Client: Which residue stands out at this site on the thioredoxin family protein from Chitinimonas?

Consultant: A phenylalanine on one of the target's strands, beside an aspartate-rich stretch. The starting nanobody meets it with both CDR1 and CDR3.

Client: The target sequence is: MTERVLLTLFGREYCGLCQQMREELHLLAPDLNLDVIWFDIDDDDAVEARYTEMVPVLTGLGDEVICFYHLDRYKLEAYLARQSLG

The starting nanobody is: QVQLQESGGGLVQAGSSLRLACAATGSTSSIRLMGWYRQAPGKQRGMVAIISRRGNANYADSVKGRFTISRDNAKNTVYLQMNSLKPEDTATYYCHAFKFDFTDDGYTQDHYWGQGTQVTVSS

Computed backbone of the complex, before any changes:
């Protein structure tokens, strides 16, 4: 079984940039071995308070933000490299 | 700190229905999202359906109109009603929970997974 890297994508359903990043990550997931969890921040007041002006925001474990607004492939791959060294 | 227990899988014929359940126990008060993912042999694990605490659901395109996710917040249990099953739905189905807690200086995020329940759909 291949170990997958777990990422969380926070966004809003009616946010074009959010859906674009979501689709980009979907296309990359097989090659980069990603599990991407989608979270609509409008569905939870606590999560919305954290990210309301940052979406789309892609996070790793804990509170580490990888990138926001636009997918940053360089930052994503740097994060992934740190996970593989573990 | 959160344990997820799936049930309801099995072997069925195409066109049949199944209902999966996943109960969360432990420190469940900050679970913000629950859902179902599936993995077939040789494929990556992918989202099937997710549901927020408020009951808003999101589905993979391949299951829209056939699967329905629901949630009982009092029981910390999520359900997946799977109708019109196809052989392509054959997979191990994993329950997932997302927990989000505030700390003094920020927050923590945690993801929890069940052990999986097998769904096999024969033609």
């Amino acid at each position: 079984m291949t170990e997958r890297v777990l990422l969380t994508l926070f966004g809003r359903e009616y946010c074009g940039l959010c859906q674009q990043m979501r689709e980009e990550l979907h296309l990359l997931a097989p090659d980069l071995n990603l599990d991407v969890i989608w979270f609509d921040i409008d569905d939870d007041d606590a999560v919305e308070a954290r990210y309301t002006e940052m979406v789309p925001v892609l996070t790793g474990l804990g509170d580490e933000v990888i990138c926001f607004y636009h997918l940053d492939r360089y930052k994503l791959e740097a994060y992934l490299a740190r996970q593989s060294l573990g | 700190q959160v344990q997820l227990q799936e049930s309801g899988g099995g072997l069925v014929q195409a066109g049949s229905s199944l209902r999966l359940a996943c109960a969360a126990t432990g420190s469940t008060s900050s679970i913000r999202l629950m859902g179902w993912y599936r993995q077939a042999p040789g494929k990556q694990r992918g989202m099937v359906a997710i549901i927020s605490r408020r009951g808003n659901a999101n589905y993979a395109d391949s299951v829209k109109g056939r699967f329905t996710i629901s949630r009982d917040n009092a029981k910390n249990t999520v359900y997946l009603q799977m109708n019109s099953l196809k052989p392509e739905d054959t997979a191990t189905y994993y329950c997932h929970a997302f927990k989000f807690d505030f700390t003094d200086d920020g927050y923590t995020q945690d993801h929890y997974w069940g052990q999986g329940t097998q769904v096999t759909v024969s033609s």

Consultant: That residue is the target's Phe39, numbering sequentially along each chain rather than by an antibody scheme. Every structure and binding outcome here is computed, not measured.

Client: How does R53E with Y107F compare in affinity with the start, our first baseline?

Consultant: It is predicted to match closely, so the baseline stays. In CDR2, Glu53 puts a like charge near target Asp44, which Arg53 only grazes. In CDR3, Phe107 gives up tyrosine's hydrogen bonds but still packs against target Arg50, Tyr51 and Asp63, suggesting the hydroxyl is dispensable.

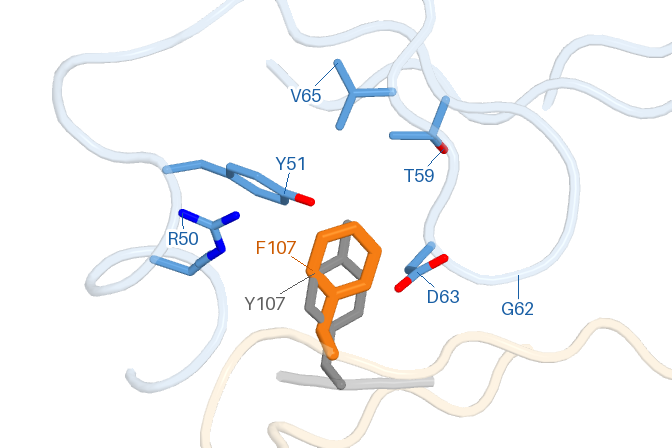
Y107F near target Arg50, Tyr51 and Asp63, with the old side chain gray, the new one orange and target residues blue. Each close-up shows one of several predicted models, with close polar atoms joined by dashes; some don't hold up in repeat predictions, and the text doesn't count them.

Client: Are S52W, N58Q and Y107Q together a gain or a loss?

Consultant: A predicted loss. In CDR2, Trp52 adds target Asp40 to serine's contact with Asp43, while Gln58 loses asparagine's hydrogen bonds to target Glu13 and Arg22. Gln107 bonds to target Arg50 but leaves Tyr51 and Asp63. The missing ring may matter, though no edit is isolated.

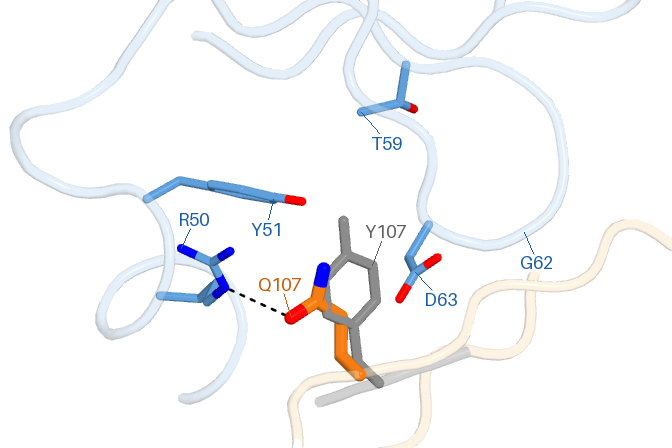
Y107Q beside target Arg50, Tyr51 and Asp63.

Client: I'm deciding whether to order R32H. Does it bind better or worse?

Consultant: Worse; predicted binding drops. Arg32, in CDR1, lies against target Phe39 and Val47 and forms a salt bridge with Asp44. Histidine keeps Phe39, loses Val47 and offers Asp44 only a hydrogen bond. Being shorter and mostly uncharged, it probably suits this acidic edge less well.

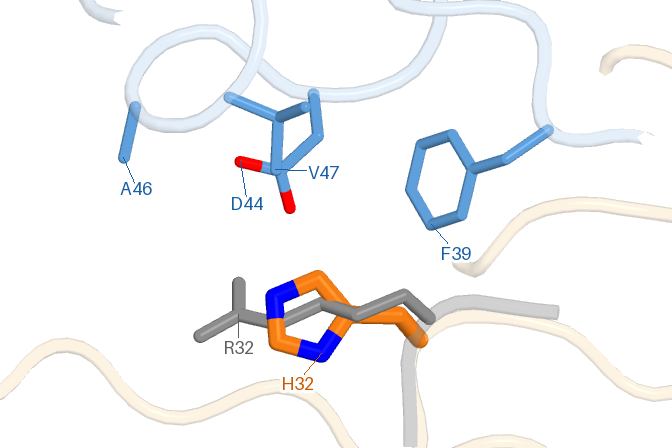
R32H among target Phe39, Asp44 and Val47.

Client: Is I50V with F98Y an upgrade?

Consultant: No, a predicted downgrade. Shortening Ile50 in CDR2 removes its contact with target Trp38. In CDR3, Tyr98 keeps phenylalanine's packing on target Phe10 and Phe39 but loses Thr8, and its hydroxyl finds no partner. Either edit could be responsible.

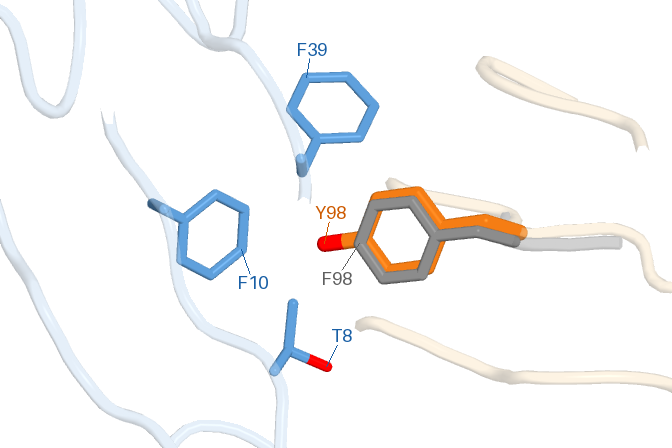
F98Y facing target Thr8, Phe10 and Phe39.

Client: How does N58Q with G106S compare with the baseline?

Consultant: It outperforms it in the prediction and becomes the baseline. Gln58 trades the bonds to target Glu13 and Arg22 for packing on Trp38 and a hydrogen bond to its backbone. Ser106, in CDR3, just brushes target Asp63, where glycine has no steady contact. Glutamine's extra reach is a plausible cause, but it also appears in the losing second step, and serine may help shape the loop.

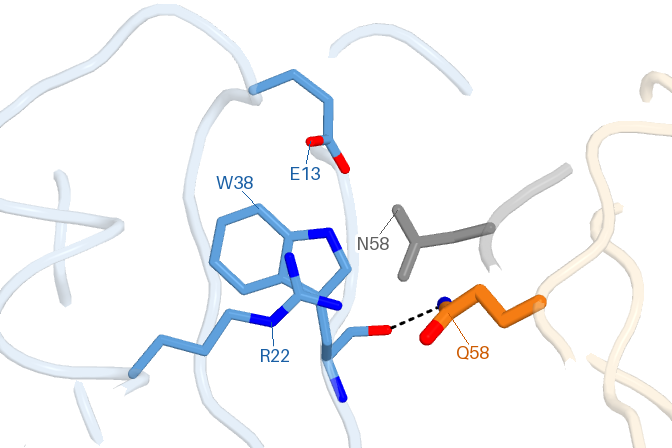
N58Q with target Glu13, Arg22 and Trp38.

Client: Gain or loss for I50Y, F100L and Q109L?

Consultant: Seemingly a loss, as modelled. Tyr50 rests on target Ile37, which isoleucine only skims. In CDR3, Leu100 holds target Phe10 and Val47 but lacks phenylalanine's contact with Tyr51. Leu109 gives up glutamine's hydrogen bonds to target Thr8, Thr59, Gly60 and Gly62, and makes little contact instead. The loop's grip appears to loosen in two places.

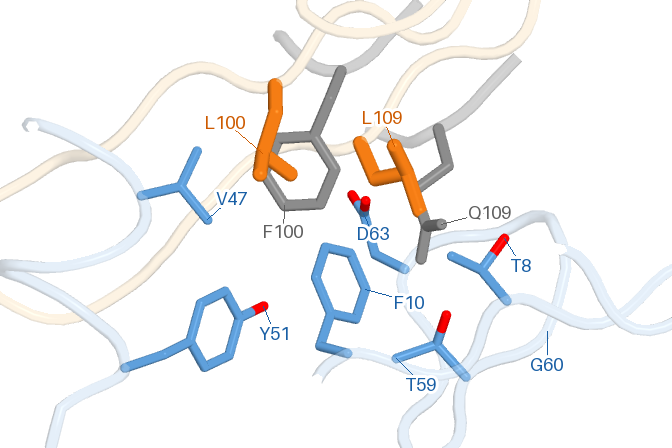
Q109L and F100L near target Thr8, Phe10, Tyr51 and Thr59.

Client: Would R32D with S106F bind better or worse?

Consultant: Much worse, by prediction. Asp32 still touches target Phe39, but the salt bridge with Asp44 becomes a meeting of like charges. Phe106 finds no steady contact, and the binder's Gln58 loses its backbone bond. Repulsion is the likeliest explanation, although the two edits are not separated.

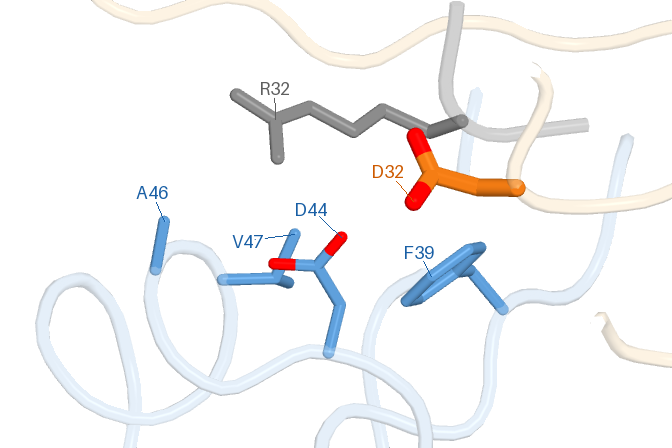
R32D beside target Phe39 and Asp44.

Client: Is Q58I with S106Y an upgrade?

Consultant: No, a large predicted downgrade. The variant has no reliable bound position, so its contacts cannot be read. Isoleucine's side chain cannot make glutamine's hydrogen bond to the target's Trp38 backbone, and tyrosine adds bulk where serine sits near Asp63. Both are possible causes.

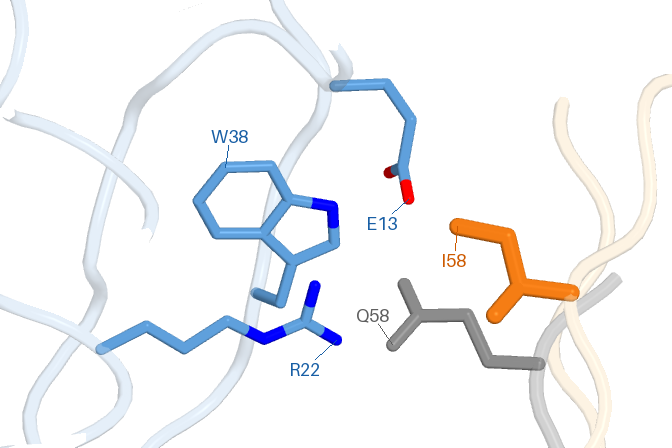
Q58I near target Glu13, Arg22 and Trp38.

Client: Where do L33I, I50K and Y107F leave the affinity?

Consultant: Far short of the baseline, in the prediction. Ile33, in CDR1, packs on target Phe39 as leucine does. Lys50 bonds to the target's Trp38 backbone, while the binder's Gln58 loses its bond there. Phe107 keeps target Arg50 and Asp63 but drops the hydrogen bond to Tyr51. Since Y107F looks harmless in the first step, I suspect the other edits.

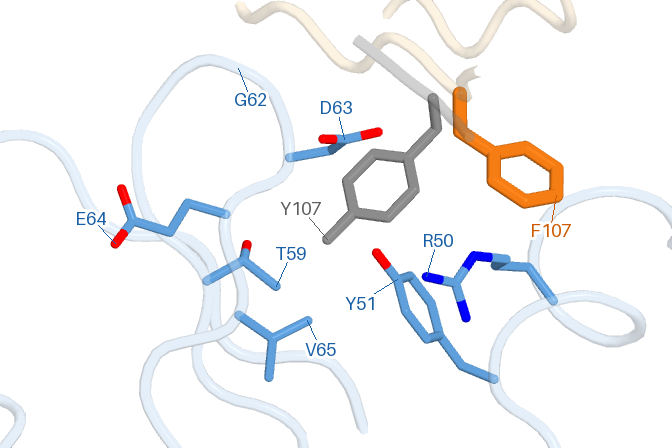
Y107F alongside target Arg50, Tyr51 and Asp63.

Client: Is R32K with R54T a gain or a loss?

Consultant: Seemingly neither; a predicted wash, and the baseline stands. Lys32 preserves both the packing on target Phe39 and the salt bridge with Asp44, so a long, positive side chain may be enough. In CDR2, Thr54 loses arginine's salt bridge with target Asp45 but packs on and bonds to Asp43. That second bridge looks less important.

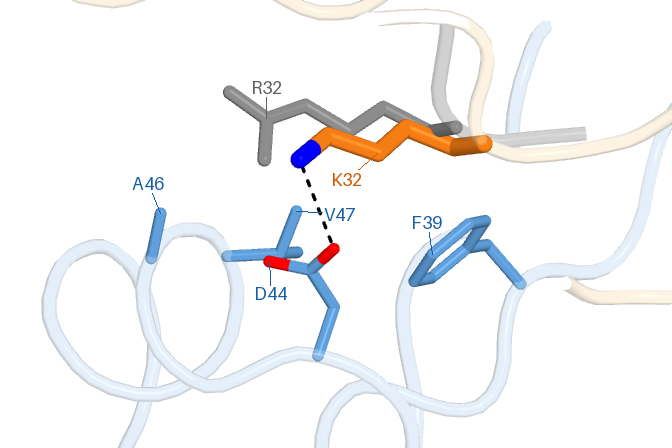
R32K next to target Phe39 and Asp44.

Client: Before I order F100Y with F102M and S106G, is it better or worse?

Consultant: Worse; binding is expected to drop. Tyr100 adds hydrogen bonds to target Arg50, Tyr51 and Asp63, but no longer packs on Tyr51. In CDR3, Met102 retains only Ala46 of phenylalanine's three target partners, losing Val47 and Arg50. Gly106 leaves target Asp63, and the binder's Gln58 loses its backbone bond. The new bonds apparently fail to offset the losses.

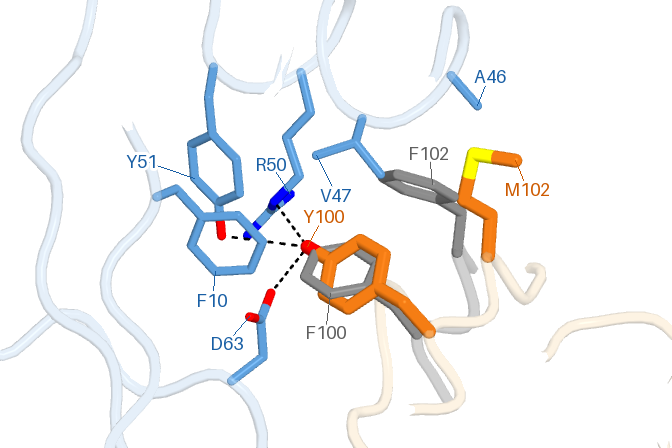
F100Y and F102M against target Ala46, Val47, Arg50, Tyr51 and Asp63.

Client: Is F102I an upgrade?

Consultant: Yes, a large predicted upgrade, and the new baseline. Ile102 packs on target Ala46 and Val47, without phenylalanine's contact to Arg50, and the binder's framework Trp113 gains target Leu6. The contacts alone don't explain so big a change. A compact, branched side chain may sit better against these small helix residues and let the whole loop settle.

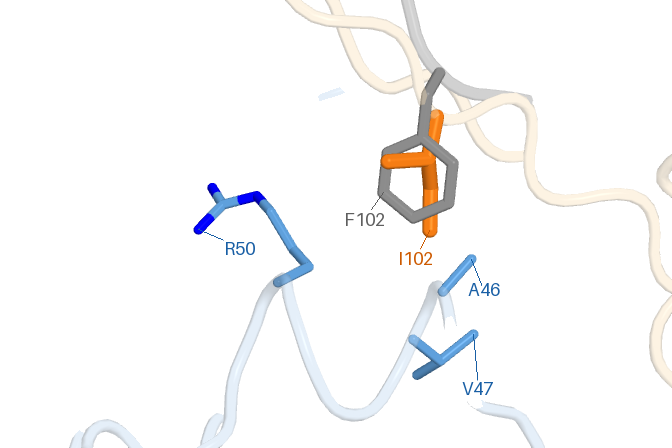
F102I at target Ala46, Val47 and Arg50.

Client: How do L33W, T108P and H111F compare with that baseline?

Consultant: They are predicted to fall far short. Trp33 spreads from target Phe39 onto Asp43, Asp44 and Val47, while the binder's Arg32 loses Phe39 and Val47, as if crowded out. In CDR3, Pro108 gives up threonine's contact with target Gly62, and Phe111 adds Ile37 to histidine's contact with Leu6. Proline could also distort the loop.

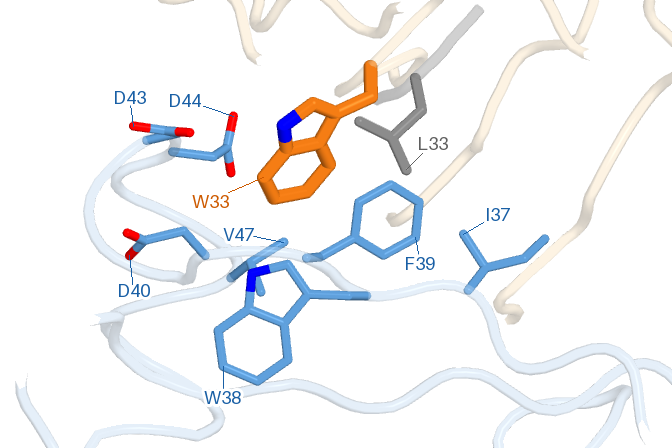
L33W among target Phe39, Asp43, Asp44 and Val47.

Client: Gain or loss for L33A, I50M and F100I?

Consultant: A heavy loss, as computed. Ala33 still touches target Phe39, with less side chain to offer. Met50 loses isoleucine's slight contact with target Ile37 and Trp38. Ile100 keeps only target Phe10, leaving Val47 and Tyr51. Phenylalanine's ring probably spans strand and helix in a way isoleucine cannot, though the blame may be shared.

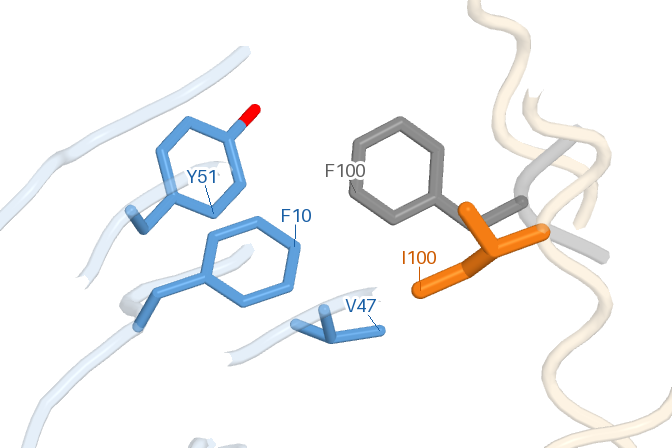
F100I with target Phe10, Val47 and Tyr51.

Client: Does the S52I, N56W and F98T variant bind better or worse?

Consultant: Far worse in the prediction, with no dependable docking to inspect. In the baseline, CDR2's Ser52 and Asn56 both hydrogen-bond to target Asp43, and Phe98 covers target Phe10 and Phe39. Bulky, greasy replacements would probably suit that aspartate poorly, and threonine offers much less hydrophobic surface than phenylalanine.

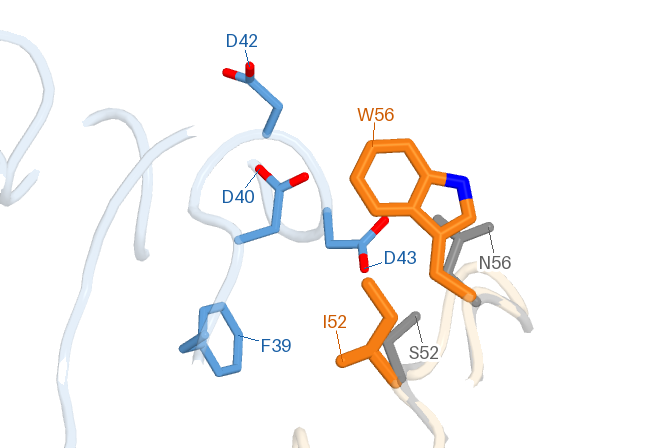
N56W and S52I near target Asp40, Asp42 and Asp43, with the variant laid onto the earlier design's pose.

Client: Are F98L, T108Y and Q109L an upgrade?

Consultant: Yes, a predicted upgrade, and all three carry forward. Leu98 moves from target Phe10 and Phe39 to Ile37. Tyr108 rests on target Gly62, as threonine does. Leu109 exchanges glutamine's hydrogen bonds to target Thr8 and Thr59 for packing on Thr8, keeping Phe10 and the backbone bond to Gly62. Q109L makes little contact in the sixth step, so its fit probably depends on its neighbours. No single edit earns the credit.

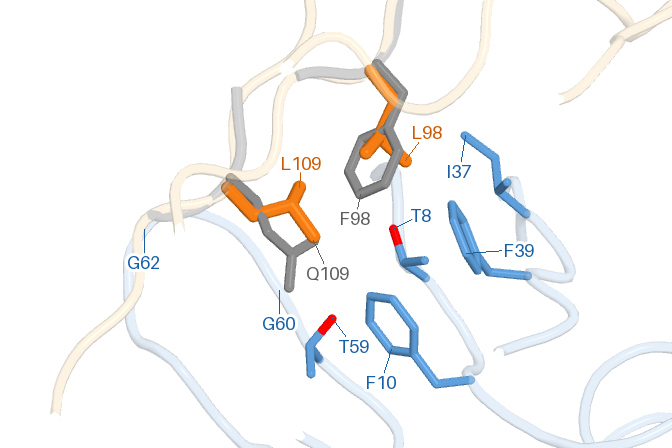
Q109L and F98L near target Thr8, Phe10, Ile37 and Gly62.

Client: How does Y107F alone compare with the baseline?

Consultant: The prediction is a close match, so tyrosine stays. Phe107 loses the hydrogen bond to the target's Asp63 backbone, keeps packing on Arg50, Asp63 and Val65, and adds Thr59. With the edit isolated, the hydroxyl appears to contribute little overall.

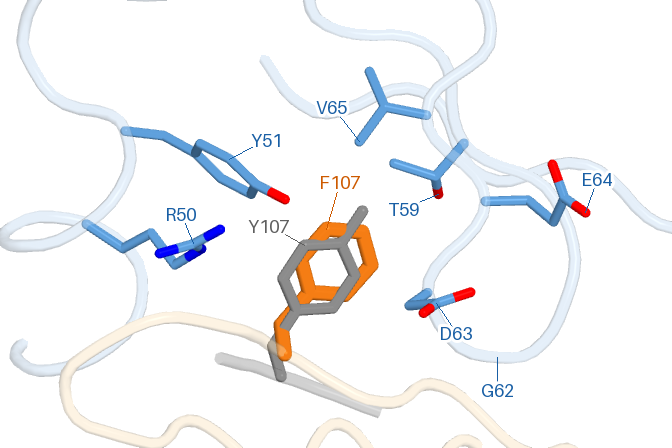
Y107F amid target Arg50, Thr59, Asp63 and Val65.

Client: Are R32Y, S52N and N56S a gain or a loss?

Consultant: A large predicted loss. Tyr32 keeps target Phe39 and bonds to Asp43 and the Asp40 backbone, but loses Val47 and the Asp44 salt bridge. Asn52 bonds to target Asp43 where serine packs, while Ser56 loses asparagine's hold on it. The binder's Leu33 also leaves Phe39. This fits a need for positive charge at position 32, without isolating it.

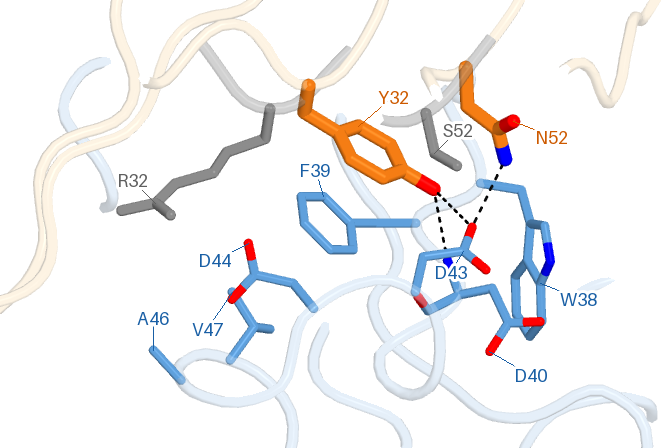
R32Y and S52N around target Phe39, Asp40, Asp43 and Asp44.

Client: If I order L33Y, should I expect better or worse binding?

Consultant: Worse; predicted binding falls. Tyr33 keeps leucine's contact with target Phe39 and adds a hydrogen bond to the Asp40 backbone, so the contacts don't account for the drop. Leucine's shape may simply fit best, since isoleucine, alanine and tryptophan also appear only in losing variants.

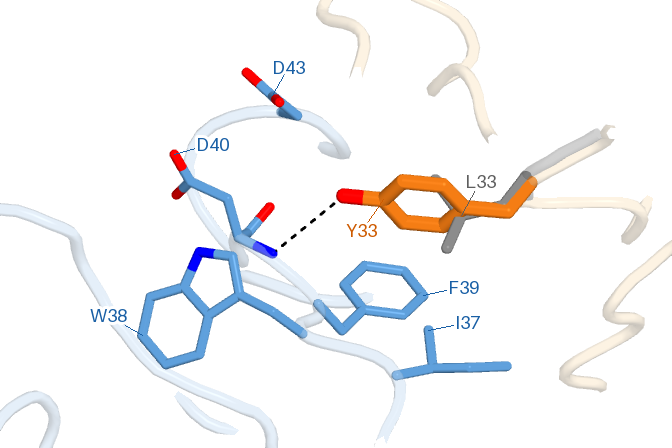
L33Y beside target Phe39 and Asp40.

Client: Which design comes out best overall?

Consultant: The one carrying N58Q, F98L, F102I, G106S, T108Y and Q109L. It is predicted to bind far better than the start, with a confidently modelled interface.

Its sequence is: QVQLQESGGGLVQAGSSLRLACAATGSTSSIRLMGWYRQAPGKQRGMVAIISRRGNAQYADSVKGRFTISRDNAKNTVYLQMNSLKPEDTATYYCHALKFDITDDSYYLDHYWGQGTQVTVSS

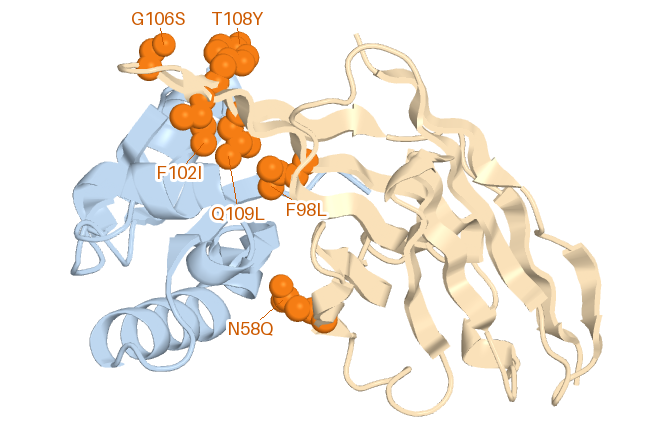
The whole final complex, with the target pale blue, the binder pale orange and side chains that differ from the start as orange spheres.

Client: So what does this target want from a binder?

Consultant: Around the target's Phe39 and its aspartates, the predictions favor a long, positive side chain at binder position 32, paired with Asp44, and leucine at 33. They favor keeping small, polar Ser52 and Asn56 against target Asp43, and Gln58 against Trp38, though the evidence for those comes from combined edits.

In CDR3 they favor hydrophobic packing: phenylalanine at 100 spanning target Phe10, Val47 and Tyr51, isoleucine at 102 on the helix, and an aromatic ring at 107 against target Arg50, with or without a hydroxyl. Leu98, Tyr108 and Leu109 are supported as a set, covering the target's strands and Gly62.

The predictions argue against neutral or acidic residues at binder position 32 and aromatic bulk at 33. Less directly, they discourage large residues at 52, 56 and 106 and smaller ones at 100. Extra hydrogen bonds are a poor guide here, since several variants gain them and are still predicted to bind worse.